# Fitting a minibinder to the helical face of an Hpt domain

The site on this Hpt domain-containing protein from Caproicibacterium poses a problem of mixed chemistry. Methionine, leucine and phenylalanine side chains lie among acidic, basic and amide groups on a largely helical surface. A binder has to cover the nonpolar patches while leaving their polar neighbours with water or a suitable partner.

Target sequence: MSKLTDLLNVYGADTIPTMERFLQDEEMYLDCLLSFSKDEGFQKLEAALQEKNFSAAFDDAHMLKGVAANLGLTPLYKTICVLVEALRTHDYANCDQQLHDIKIEKVRMEKIILQ

Starting binder, 70 residues: MPEDLSEEEFREVARKILKFVLEAAKKRGLGTKEIYDFLKFLSKFSKEALDPSDYEIIDEIFEELMEELE

This is the structural model for those sequences.
Amino acid sequence: MSKLTDLLNVYGADTIPTMERFLQDEEMYLDCLLSFSKDEGFQKLEAALQEKNFSAAFDDAHMLKGVAANLGLTPLYKTICVLVEALRTHDYANCDQQLHDIKIEKVRMEKIILQ
Amino acid sequence: MPEDLSEEEFREVARKILKFVLEAAKKRGLGTKEIYDFLKFLSKFSKEALDPSDYEIIDEIFEELMEELE
């Protein structure tokens, strides 16, 4: 059992299927995770919500959701799903809290990289 | 798992993931075959099975991004 799989399990990631998707290549997974953590989509999502450009926010959140799913980042994925569903149904009342929840889970994900 | 993706959504997610793989591959000197295998395997997760048209999309994205490596 590797250190990475321990950290993913503690985070709550969907570890086994995710590592299968990455062909058990932990270095590739960590590099992709690092690239995702720096992805402009997070900054774009925040800016779109601040500008009340909800169409752009939906597109940004939807992309982040797809990437989080492929990386097996279940806690982050779930927070993004909440925002995507709200935007899809034009329910904008809680976008600030929904973005806050996303940021919390992003920080928890980033701790995997720092280990 | 994920909702049904339109062709455009499938293409965009696959492109994003391949860019991450490409950056990692440059660091490690991985070959084109390995990069292509990652893209196909990751894109397969978005669907139960890939159609011939899905492989065409993957090939297009792969060629576009591999030109950047050259």

All complexes described here are computer models, and the binding outcomes drawn from them are predictions, not measurements. Each step applies one or more mutations to the running best and is compared with it. Mutation labels always refer to the binder.

## Helix 1 and its neighbours

In step 1, P2A+E12A+E23K+L30I leaves predicted affinity about level, and the running best stands. Binder Ala12 rests against target Met63 as Glu12 does, suggesting that this contact needs no carboxylate. Binder positions 23 and 30 still only graze target Ser35 and Met28, and position 2 remains without a lasting partner.

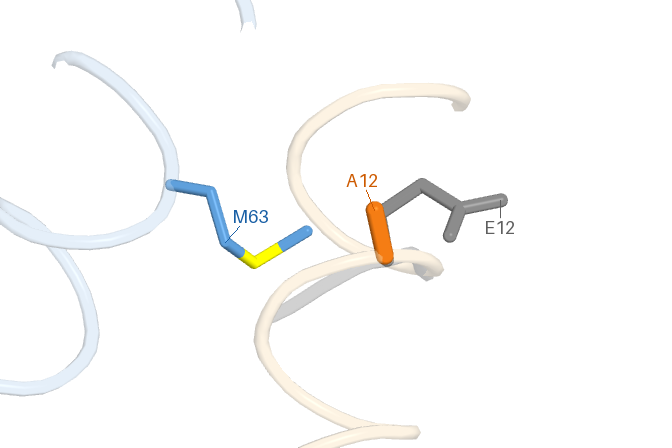
E12A beside target Met63, with the old side chain in gray, the new one in orange and target residues in blue. These views use one predicted model apiece and draw its polar contacts as dashes; the discussion ignores those that don't recur across predictions.

Predicted affinity falls with I17T+V21I+E23M+L42M in step 2, and the set is discarded. In the running best, binder Ile17 lies against target Asn70 and binder Val21 against target Met28. A smaller, more polar threonine or a bulkier isoleucine could disturb these fits, but the variant has no reliable pose from which to judge.

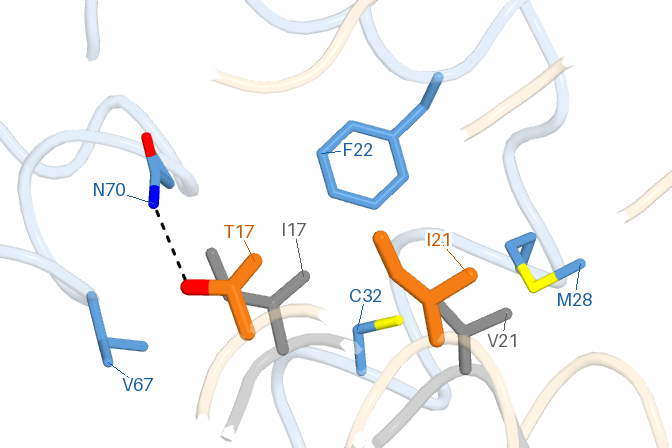
V21I and I17T with target Phe22, Met28, Cys32, Val67 and Asn70.

Step 3, E3Y+E12F+V21I+A24R, ranks far lower and is also dropped, with no dependable placement on the target. Tyrosine cannot reproduce the salt bridge from binder Glu3 to target Lys65. Arginine may also be too large for binder position 24, where alanine sits against target Met28 and Asp31.

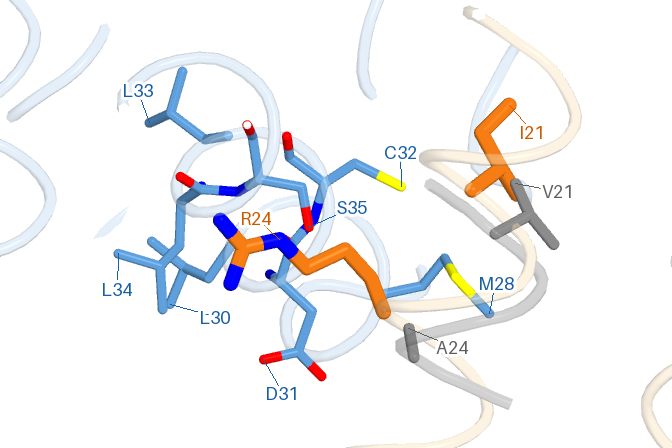
A24R and V21I, overlaid on the earlier design's pose, near target Met28 and Leu30 through Ser35.

E12K+E23M+F38L+F41L, in step 4, ranks about the same and is not adopted. On helix 2, binder Phe38 and Phe41 together cover target Glu20 through Leu23, Asp25 and Met28, whereas the leucines only brush Leu23 and Met28. Binder Lys12 loosens the contact with target Met63, and binder Met23 has no steady partner. The contacts do not explain why these losses cost so little.

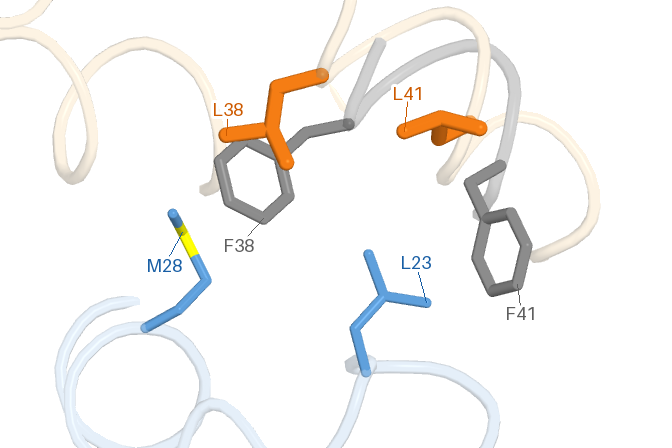
F38L and F41L near target Leu23 and Met28, with the old binder overlaid on the new pose.

## The middle of the binding face

In step 5, F20E+E56K makes predicted affinity fall sharply and is rejected. Binder Phe20 lies across target Cys32, Ser35, Phe36 and Asp39, while binder Glu56 in helix 3 has no stable target contact. The variant's pose is uncertain, but exchanging a ring for a carboxylate beside target Asp39 is the likelier cause, as it removes nonpolar surface and brings like charges together.

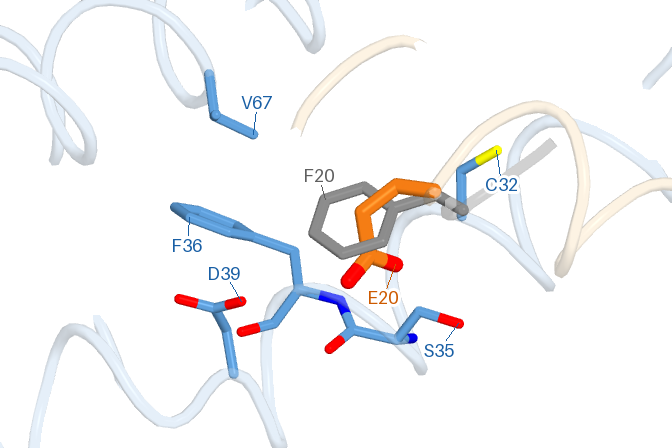
F20E, superimposed on the earlier design's pose, with target Cys32, Ser35, Phe36, Asp39 and Val67.

In step 6, F20W+F45A+S46Q+I61V makes predicted affinity rise sharply and becomes the running best. Binder Trp20 keeps the phenylalanine's partners and extends to target Val67. Where serine makes no steady contact, the longer binder Gln46 hydrogen-bonds to target Asn70 and the backbone of target Arg21. Binder Ala45 touches target Arg21 and Leu23, and binder Val61 stays off the interface.

Elsewhere, binder Asp4 engages target His62 and Lys65, while binder Lys16 leaves target Met63 and Val67. The larger ring and the new hydrogen bonds are both plausible contributors, but this step cannot separate them.

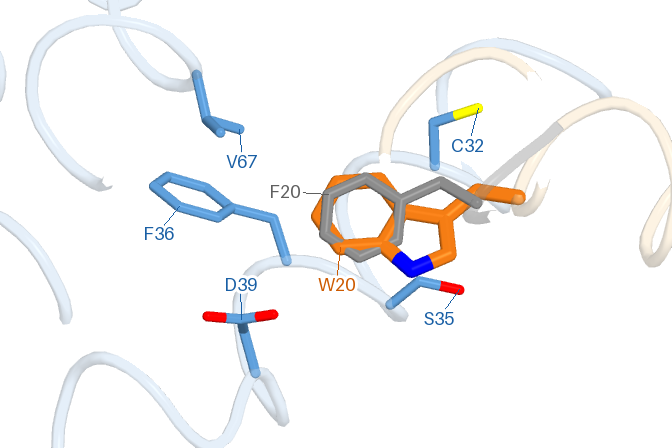
F20W among target Cys32, Ser35, Phe36, Asp39 and Val67.

## The N-terminal loop

Step 7, E3Q+L5F, ranks lower and is set aside. Binder position 3 has no steady partner before or after, and binder Phe5 adds target Gly66 to the leucine's contact with His62. However, binder Glu9 loses its packing on target His62 and Met63, so the ring may gain its place at a neighbour's expense.

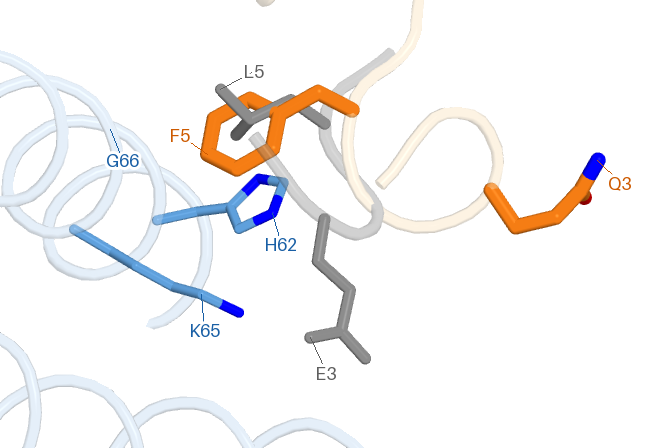
L5F and E3Q near target His62, Lys65 and Gly66.

E3T alone, in step 8, is expected to hurt greatly, so binder Glu3 stays. The threonine only skims target Gly66 and Ala69, but the binder's first two residues find new contacts with target Gly72, Thr74 and Tyr77. Meanwhile, binder Ile17 loses target Phe22 and Leu71, and binder Leu42 loses target Leu23. A rearranged terminus may be unsettling the nonpolar contacts farther along.

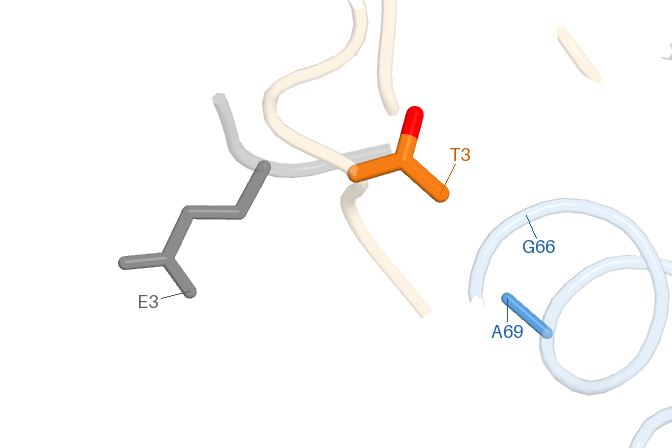
E3T beside target Gly66 and Ala69.

## Polar and nonpolar contacts along helices 1 and 2

Predicted affinity decreases steeply in step 9 with E9T+K16E+I17N+L42I, which is not kept. No trustworthy pose emerges, so any explanation rests on the old contacts. K16E turns the salt-bridge partner of target Asp39 into a like charge, and I17N puts an amide where isoleucine meets target Phe22, Asn70 and Leu71. E9T may also forfeit a hydrogen bond to target His62.

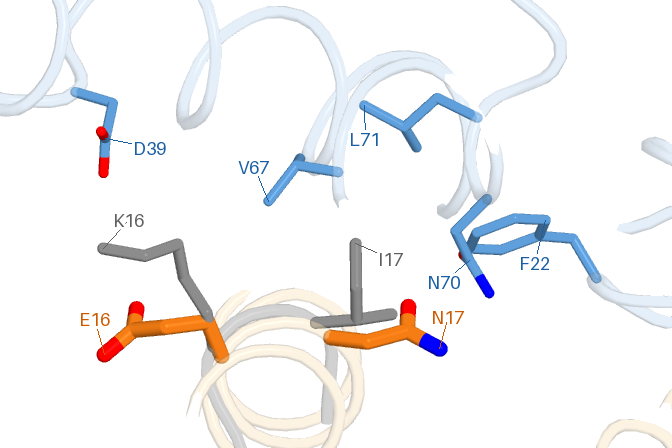
I17N and K16E, placed on the earlier design's pose, with target Phe22, Asp39, Val67, Asn70 and Leu71.

Step 10 brings E9I+A24E+F41H+L42K, which ranks far lower and is abandoned, again without a convincing pose. Isoleucine cannot replace the hydrogen bond from binder Glu9 to target His62. Binder Glu24 would approach the acidic target Asp31, and binder Lys42 would put a charge where leucine meets target Phe22 and Leu23. Any of these could contribute.

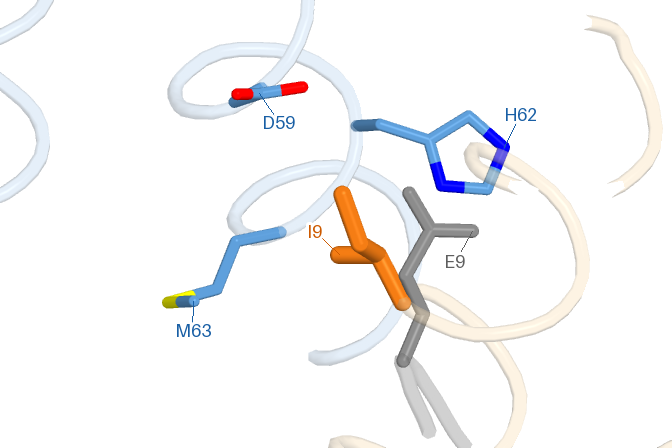
E9I with target Asp59, His62 and Met63.

With E3M+L5Q+E12Q+K16Q in step 11, predicted affinity falls a long way and the running best is retained. Neutral binder Gln16 touches target Met63 but gives up the salt bridge to target Asp39. Binder Gln5 loses the leucine's contact with target His62, binder Gln12 only grazes Met63, and binder Asp4 detaches from target His62 and Lys65. The loss of charge pairing together with loop contacts probably accounts for the decline.

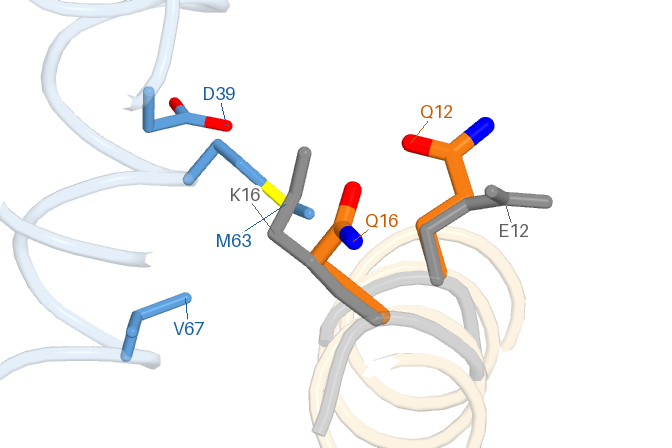
K16Q and E12Q near target Asp39, Met63 and Val67.

A25P+R28M+F41W+Q46R, in step 12, is expected to hurt severely and goes no further. The variant cannot be placed with confidence. Proline is likely to distort helix 1, and methionine cannot form the salt bridges that binder Arg28 makes with target Asp25 and Glu27. Q46R also replaces a hydrogen-bonding amide with a positive charge next to target Arg21.

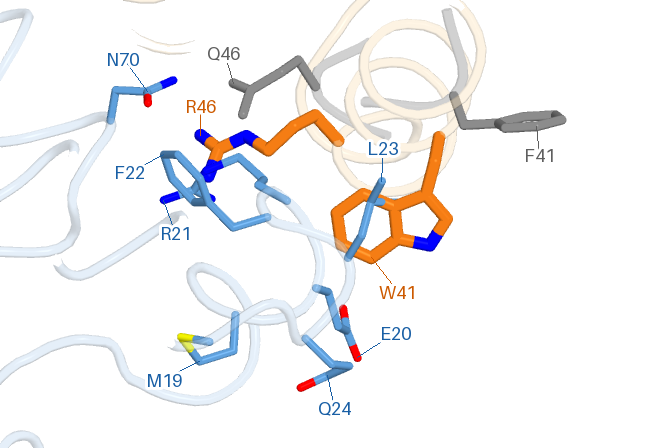
Q46R and F41W, laid over the earlier design's pose, beside target Met19 through Gln24 and Asn70.

In step 13, predicted affinity decreases with E12R+I17M+F41Y+L42F, and none of the mutations is retained. Binder positions 12 and 41 keep their partners. Binder Met17 trades target Phe22 for Val67, binder Phe42 keeps target Phe22 but loses Leu23, and binder Gln46 no longer bonds to the backbone of target Arg21. Repacking around target Phe22 may be displacing the glutamine.

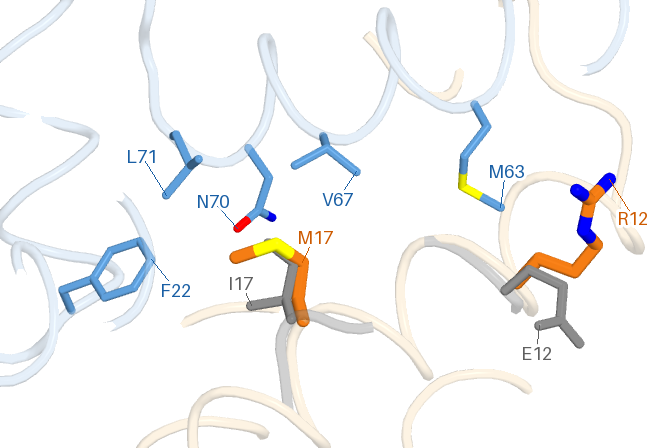
I17M and E12R with target Phe22, Met63, Val67, Asn70 and Leu71.

## Around target Arg21 and Met28

Predicted affinity increases with A25L in step 14, giving a new running best. Alanine at this position in helix 1 only brushes target Met28, and leucine makes no steady target contact at all. Binder Leu42 now reaches target Met28, while binder Trp20 loses target Cys32. The benefit may come indirectly through the binder's own packing, though the contacts do not establish this.

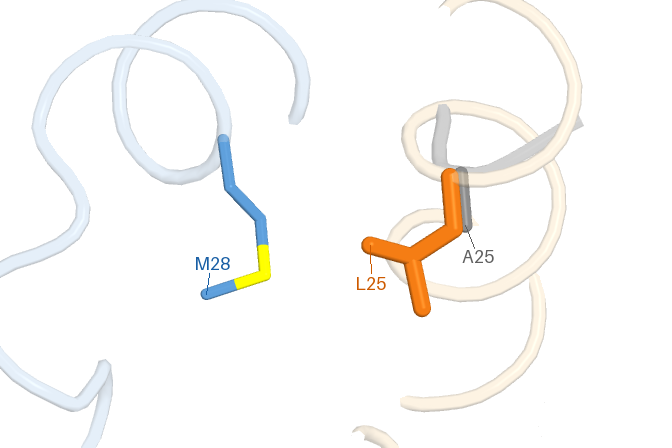
A25L beside target Met28.

Q46L, in step 15, ranks far lower, and the glutamine is kept. Leucine still lies against target Arg21 but cannot hydrogen-bond to its backbone or to target Asn70. Other contacts lapse too, including that of binder Ile17 with target Leu71. Because this mutation is tested alone, it gives good reason to infer that the amide helps hold the interface together.

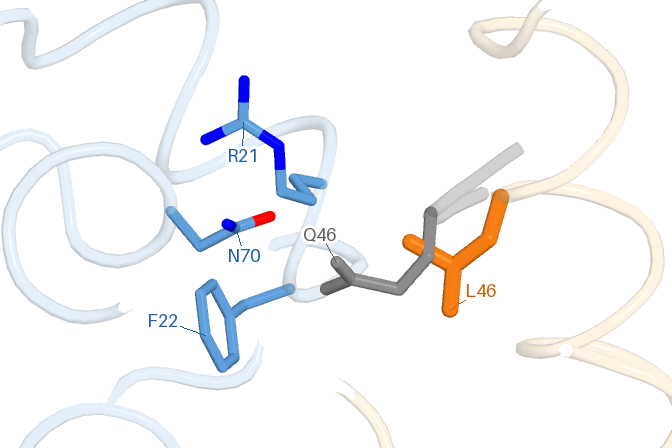
Q46L with target Arg21, Phe22 and Asn70.

## The edges of the interface

Step 16, P2Y+F38Y, is expected to help and takes over as the running best. Binder Pro2 rests on target Gly66 and Ala69, whereas Tyr2 keeps Gly66 and hydrogen-bonds to target Asn70. Binder Tyr38 preserves the phenylalanine's packing on target Leu23 and Met28 and adds a hydrogen bond to target Asp25. Binder Leu25 now meets target Met28, although binder Lys27 loses its salt bridge to target Asp31. Both tyrosines combine packing with a polar bond, and either could supply the gain.

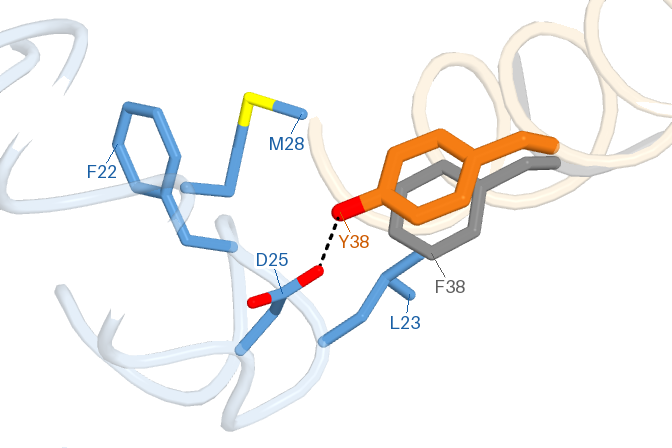
F38Y among target Phe22, Leu23, Asp25 and Met28.

Predicted affinity rises with L5Y+I17V+L18F+L42F in step 17, and the set is carried forward. Binder Leu5 touches only target His62, but Tyr5 spreads over His62, Lys65 and Gly66 and hydrogen-bonds to the backbone of His62 and Gly66. Binder Val17 retains only target Asn70, binder Phe42 only target Phe22, and binder Phe18 makes no steady target contact. The phenylalanine tried at position 5 in step 7 lacks a hydroxyl, which hints that this group matters, although the accompanying mutations differ.

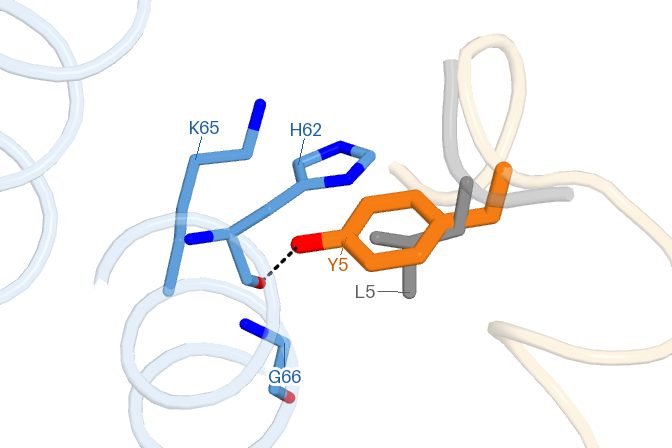
L5Y with target His62, Lys65 and Gly66.

## The complete interface

The design from step 17 is the best overall. It carries the mutations of steps 6, 14, 16 and 17, ranks far higher than the start and has a confidently modelled interface.

Final binder: MYEDYSEEEFREVARKVFKWVLEALKKRGLGTKEIYDYLKFFSKAQKEALDPSDYEIIDEVFEELMEELE

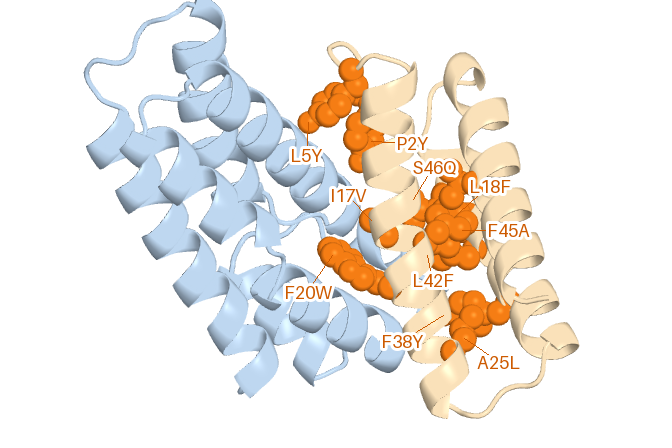
The final complex, with the target in pale blue, the binder in pale orange and side chains that differ from the start as orange spheres.

The predictions favor a large aromatic residue at binder position 20, with tryptophan covering target Cys32, Ser35, Phe36, Asp39 and Val67. Beside it, binder Lys16 complements the charge of target Asp39. Nonpolar binder residues line the rest of the face: Val13 at target Met63, Val21, Ala24 and Leu25 at target Met28, and Phe42 at target Phe22.

Around this core, the models prefer side chains that both pack and hydrogen-bond. Glutamine at binder position 46, which lies on target Arg21 and bonds to Asn70, has the most direct support. Tyrosines at binder positions 2 and 5 reach the target backbone around Gly66, and binder Tyr38 joins binder Arg28 at target Asp25, although the tyrosines are only tested alongside other mutations.

The predictions argue against leucine at binder position 46 and threonine at position 3, each unfavorable alone. With less certainty, they discourage acidic residues at binder positions 16, 20 and 24, polar or charged replacements for the nonpolar residues at 17 and 42, and proline within helix 1.